The binder covers a surface of NrdH-redoxin, a small redox protein from Verrucomicrobiota, where helix meets loop and exposed hydrophobic side chains lie among charged ones. The binder is a nanobody, numbered sequentially along its chain rather than by an antibody scheme. All structures here are computed, so every effect on binding is a prediction, not a measurement.

Target: MNNPILYVKQGCPWCIDALAYFKQKKVDLEVVDVRTDPARMKELQEISGQSMTPTLKHGDFLVKDFDLDEFELALSKNPQAAKELGLL

Starting nanobody: EVQLQASGGGFVQPGGSLRLSCAASGATVNLRTVGWFRQAPGKEREFVSAIRIGGGGSHYYADSVKGRFTISRDNSKNTVYLQMNSLRAEDTATYYCAWGPGNDLDEEYAYWGQGTQVTVSS

On the target, helices supply P13, W14, D17 and E70, while loops supply K9, G11, C12, R35, S51 to T53 and D65 to D67. Each round mutates the running best, initially the starting nanobody.

Is P101→I/D104→N positive, negative or null for affinity?

Prediction: Null, most likely. In CDR3, isoleucine rests against target M52 as proline did, and N104 replaces a salt bridge to target K9 with a hydrogen bond. Binder R32 loses its hydrogen bond to the target's D65 backbone. The charge at 104 seems dispensable in this pose, and the starting design stays.

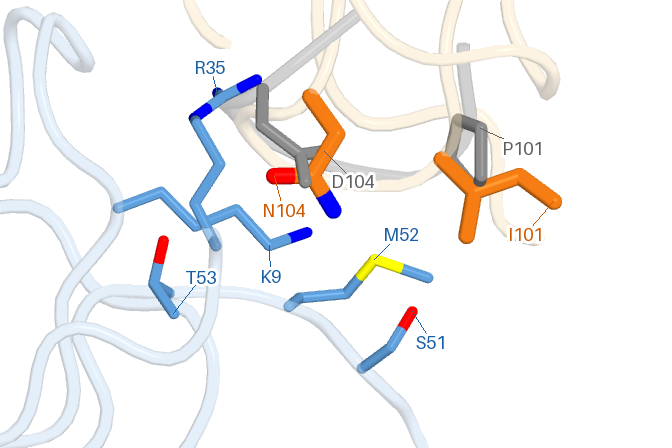
D104→N/P101→I near target K9, R35 and M52, with old side chains gray, new ones orange and target residues blue. These views use one predicted model apiece and draw its polar contacts as dashes; a bond that most other predictions lack is treated as absent in the text.

Would I51→D/R52→V/Y109→V outcompete the running best for the target?

Prediction: No, plausibly it would lose by a wide margin, and no reliable pose emerges. Binder I51 and Y109 only graze the target, but R52 in CDR2 forms salt bridges with target D65 and E70. Removing that positive charge while adding an aspartate next door probably suits this acidic patch poorly.

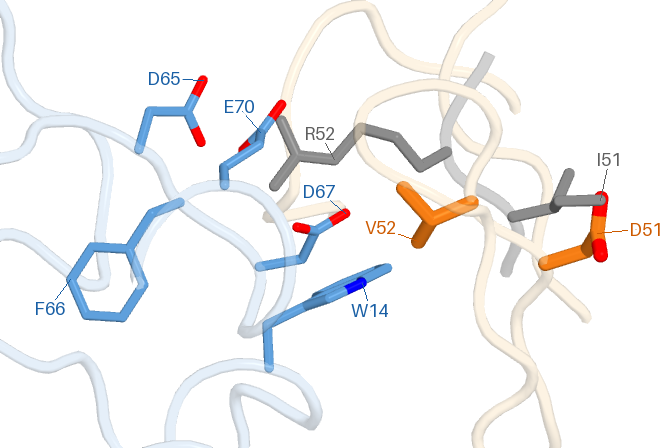
R52→V/I51→D beside target W14, D65 and E70.

Does R52→K/P101→M/D104→T compromise binding?

Prediction: No, binding looks intact, though no stronger, so the starting design stays. K52 keeps the salt bridges to target D65 and E70, suggesting lysine can stand in for arginine. M101 and T104 give up contacts with target M52 and K9, while binder L105 settles against target R35 and binder D106 loses its salt bridge there.

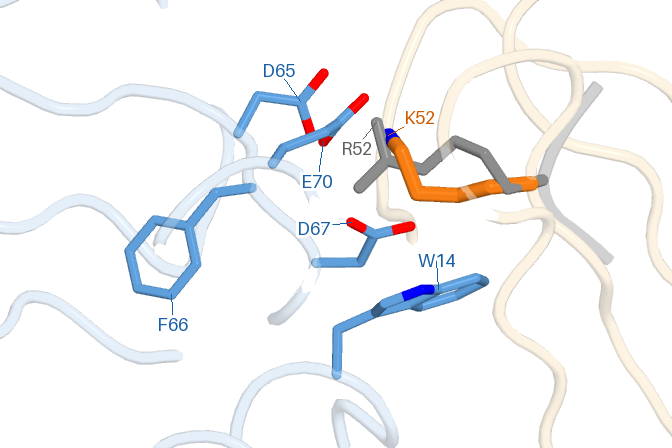
R52→K with target W14, D65, D67 and E70.

Does R32→L/R52→N/D104→W favour or disfavour binding?

Prediction: It strongly disfavours binding, leaving no trustworthy pose. The arginines that pair with target D65 and E70 both become neutral, and a bulky tryptophan replaces the partner of target K9. Losing so much charge pairing is a likely cause.

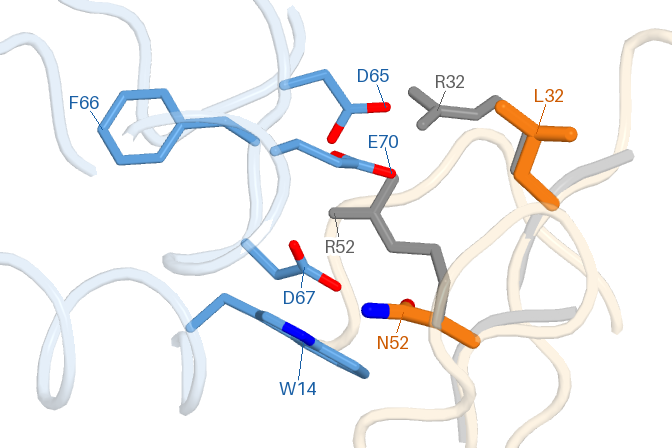
R52→N/R32→L laid onto the earlier pose, near target D65 and E70.

How does T33→R/A50→V/N103→S rate for affinity?

Prediction: Positive, most likely, and it becomes the running best. In CDR1, T33 only lay against target W14. R33 also reaches target M52, hydrogen bonds to the T53 backbone and forms a salt bridge with D65, taking over partners of binder N103. The smaller S103 sits against target C12 and W14 and hydrogen bonds to R35, while V50 offers W14 more hydrophobic surface than alanine.

The pose shifts: binder D104 leaves target K9, D106 leaves target R35, and L105 comes to rest on R35. The three mutations may cooperate, and none can take the credit alone.

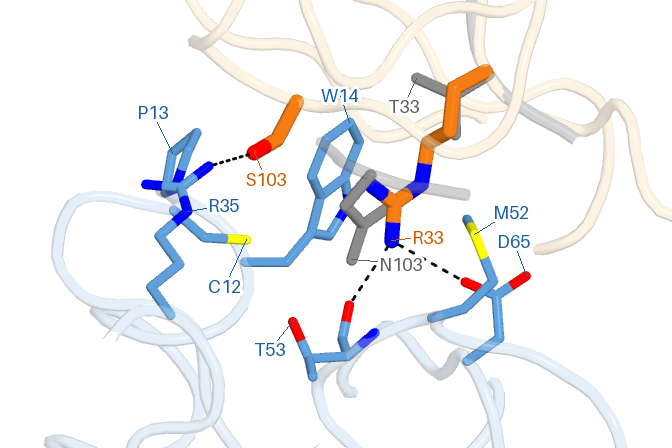
N103→S/T33→R with the old binder laid onto the new pose, among target C12, W14, R35, T53 and D65.

Would N30→S/V50→A/S103→N beat the running best to the target?

Prediction: No, it would plausibly fall far behind. Binder position 30 makes no stable contact either way, and the other mutations restore starting residues. N103 touches target C12 but lacks serine's contacts with W14 and R35, and binder R33 slips off target M52. This suggests that R33 needs V50, S103 or both.

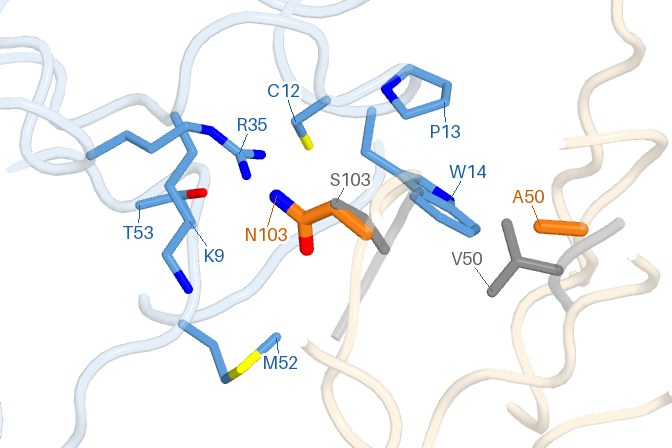
S103→N/V50→A around target C12, W14 and R35.

Is binding compromised by I51→L/R52→I/G57→V?

Prediction: Yes, severely, with no credible pose. Binder R52 now pairs with target D65, D67 and E70, which isoleucine cannot do. Binder I51 and G57 are peripheral, though replacing a glycine could also strain CDR2.

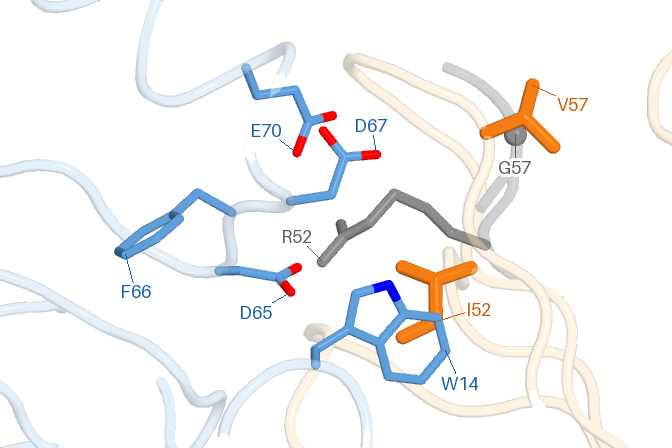
R52→I/G57→V laid onto the earlier pose, by target D65, D67 and E70.

Is S58→R/D104→H favourable or unfavourable for binding?

Prediction: Heavily unfavourable. R58 in CDR2 gains a salt bridge to target D17 but gives up serine's hydrogen bonds to W14 and D67. H104 trades a salt bridge with target R35 for contact with G11, and binder S103 loses its bond to R35 too. The new contacts apparently fail to repay the old.

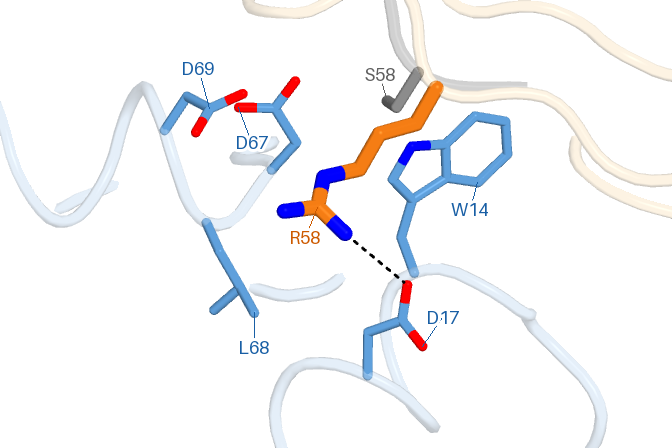
S58→R near target W14, D17 and D67.

Is the effect of R32→M/R52→K on affinity positive, negative or null?

Prediction: Positive, most likely, so both mutations are carried forward. M32 abandons arginine's salt bridges to target D65 and E70 and merely brushes M52. K52 keeps its own bridges to those acids and its contact with target W14, losing the bridge to D67. These losses do not explain the gain. Perhaps, with binder R33 already serving D65, removing R32 relieves a crowding of positive charge.

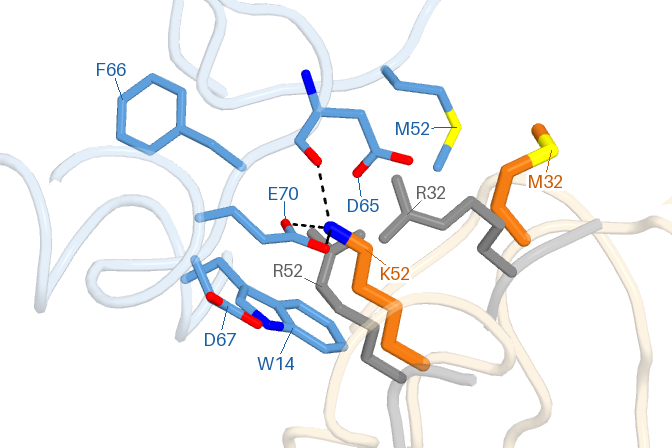
R52→K/R32→M with target W14, M52, D65 and E70.

Could R33→K/G54→S/S58→N outcompete the running best?

Prediction: No, it would plausibly lose badly. K33 still meets target W14 and D65 but misses M52 and the T53 backbone, hinting that arginine's broad guanidinium group offers more than charge. N58 drops the hydrogen bond to target D67, and binder position 54 makes no lasting contact.

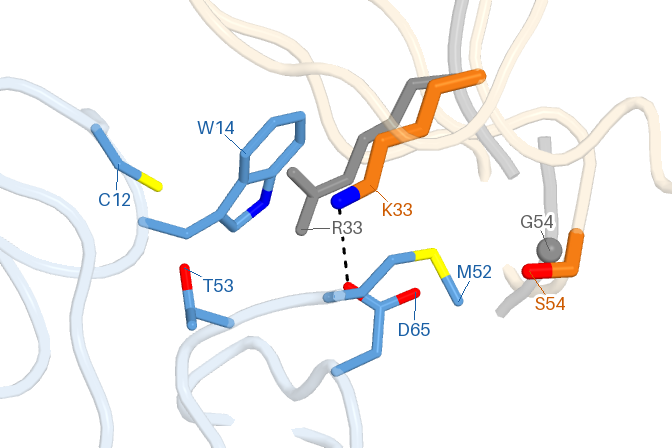
R33→K/G54→S near target W14, M52, T53 and D65.

Does binding suffer with R33→P/K52→P/S103→D?

Prediction: Yes, it is badly compromised, and no dependable pose is found. The prolines remove the binder's salt bridges to target D65 and E70 and may distort CDR1 and CDR2. Aspartate also puts a charge where serine lay against target C12 and W14.

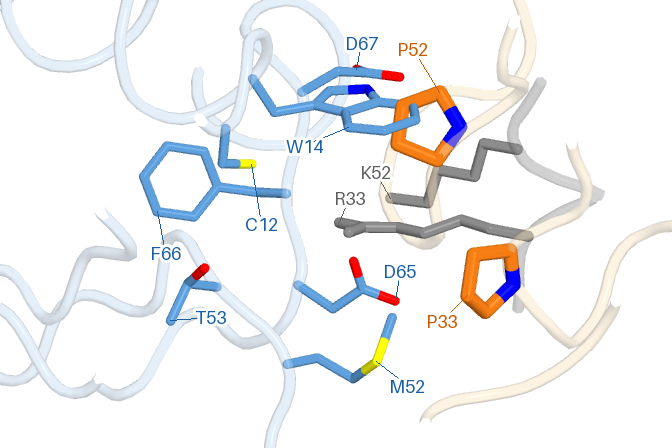
K52→P/R33→P laid onto the earlier pose, beside target W14, T53 and D65.

Does R33→K/K52→R/S103→K favour binding or work against it?

Prediction: It works strongly against binding, and the pose moves. R52 keeps lysine's salt bridges, but K33 retains only its contact with target W14. K103 leaves target C12, W14 and R35, perhaps too long for the site and repelled by R35, and binder L105 also parts from R35.

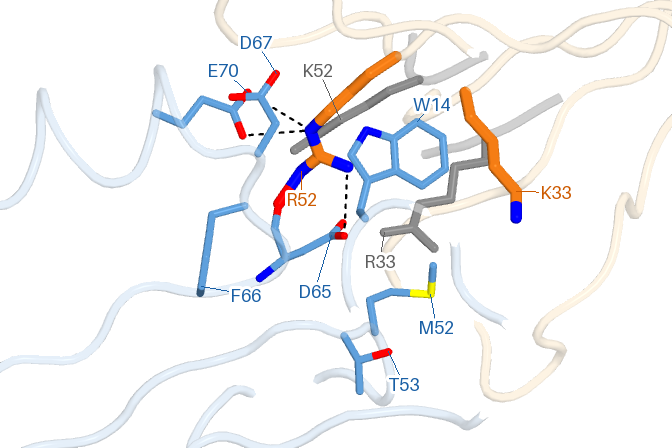
K52→R/R33→K among target W14, M52, D65 and E70.

Where does V50→I/P101→V/L105→I leave affinity?

Prediction: Much lower, most likely. Conservative as the mutations look, the pose shifts. I50 stays on target W14, but V101 scarcely reaches target M52 and I105 comes away from R35. Binder S103 loses target C12, W14 and R35, and a new salt bridge from binder E107 to R35 apparently cannot compensate.

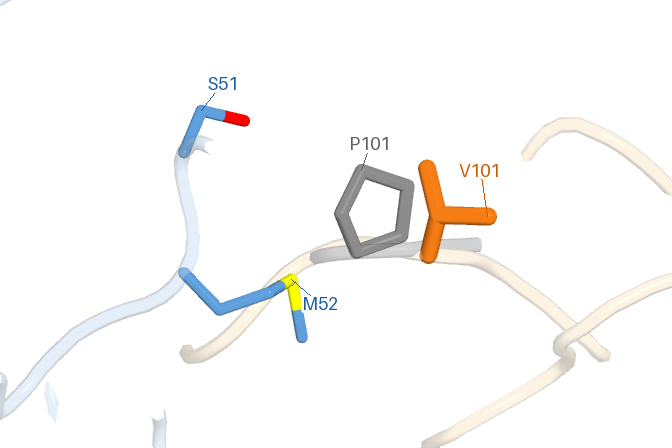
P101→V next to target S51 and M52.

Would I51→Y/K52→R win the target from the running best?

Prediction: No, plausibly it would lose. Y51 gives up a faint contact with target W14, while R52 preserves all of lysine's interactions, including those with target D65 and E70. The contacts do not account for the decline, which could come from either mutation.

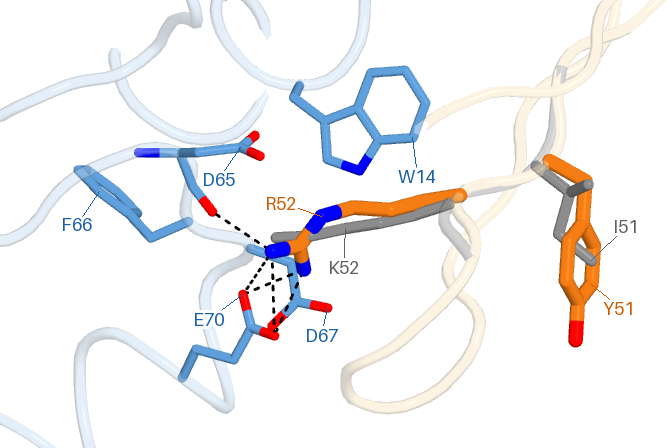
K52→R/I51→Y by target W14, D65 and E70.

Does V50→I/L105→R compromise binding?

Prediction: Yes, greatly. R105 still lies along target R35 but brings like charges together, and binder D104 loses its salt bridge there. I50 remains on target W14, yet binder S103 loses C12 and W14, as in the other I50 variant. The extra bulk at 50 may displace it.

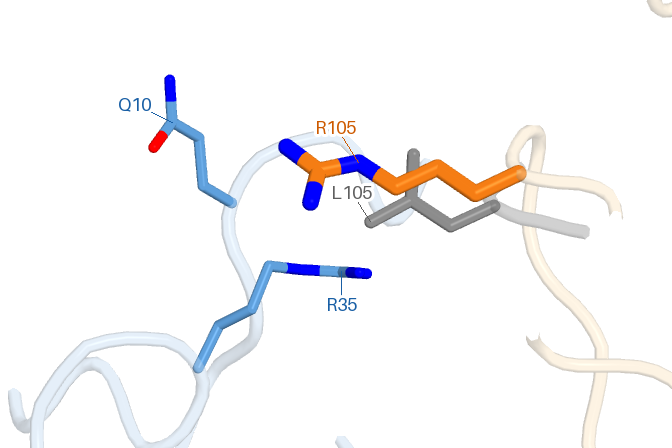
L105→R beside target Q10 and R35.

Is binding favoured or disfavoured by G55→T/D104→G?

Prediction: It is sharply disfavoured. Binder position 55 only skims target E70 either way. G104 cannot form the salt bridge to target R35, and neighbouring S103 loses target W14 and R35, so aspartate may help hold CDR3 in this pose. Replacing the CDR2 glycine could add a cost of its own.

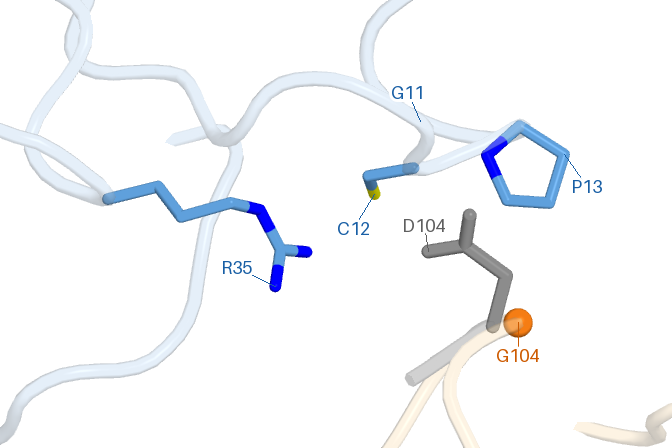
D104→G near target G11, C12, P13 and R35.

Does R33→D/V50→A rate as positive, negative or null for affinity?

Prediction: Strongly negative, most likely, without a convincing pose. Aspartate puts a negative charge where arginine paired with target D65, so repulsion is a reasonable inference. Alanine also offers less surface to target W14.

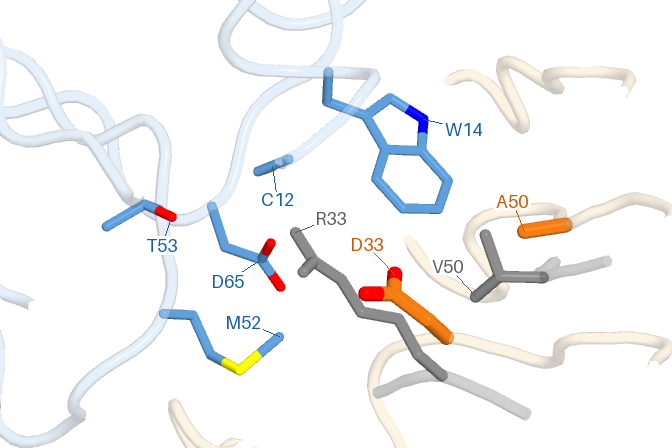
R33→D/V50→A with target W14, M52, T53 and D65.

Would R33→I/S58→H/D104→Q outcompete the running best?

Prediction: No, it would plausibly trail far behind, and its pose is unresolved. Isoleucine cannot make arginine's bonds to target T53 and D65, histidine is bulkier than the serine beside target W14 and D67, and glutamine lacks the charge that paired with target R35. Any of these could contribute.

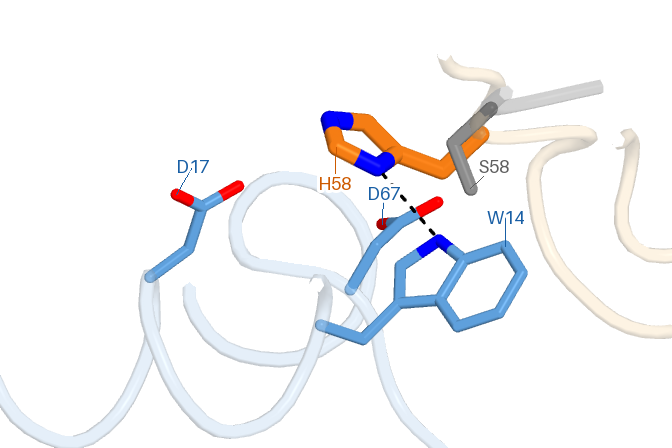
S58→H beside target W14, D17 and D67.

The best design overall comes from the ninth round and carries R32→M/T33→R/A50→V/R52→K/N103→S. It is predicted to bind far better than the start, with moderate confidence in the modelled interface.

Final nanobody: EVQLQASGGGFVQPGGSLRLSCAASGATVNLMRVGWFRQAPGKEREFVSVIKIGGGGSHYYADSVKGRFTISRDNSKNTVYLQMNSLRAEDTATYYCAWGPGSDLDEEYAYWGQGTQVTVSS

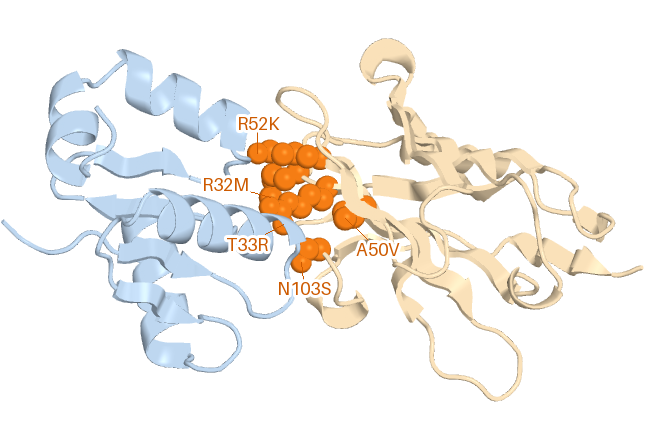
The final complex, with the target pale blue, the binder pale orange and side chains that differ from the start as orange spheres.

What does this target want from a binder?

The predictions favour surrounding target W14 and matching the charges on either side, although mutations always came in groups, so each preference is an inference. On the acidic side, they favour binder R33, reaching target M52, T53 and D65, and a positive residue at 52 for D65 and E70. The best design pairs lysine there with neutral M32. Around target W14, they favour a modest hydrophobic valine at 50 and small serines at 58 and 103, with framework Y60 covering target P13, W14 and D17. Binder P101 rests on target M52. On the basic side, binder D104 and E108 pair with target R35, E108 also reaches K9, and L105 supplies uncharged packing against R35.

In this final pose, the predictions argue against replacing binder R33 even with lysine, removing the positive charge at 52, enlarging 50, 58 or 103, neutralising 104, or placing a positive side chain next to target R35.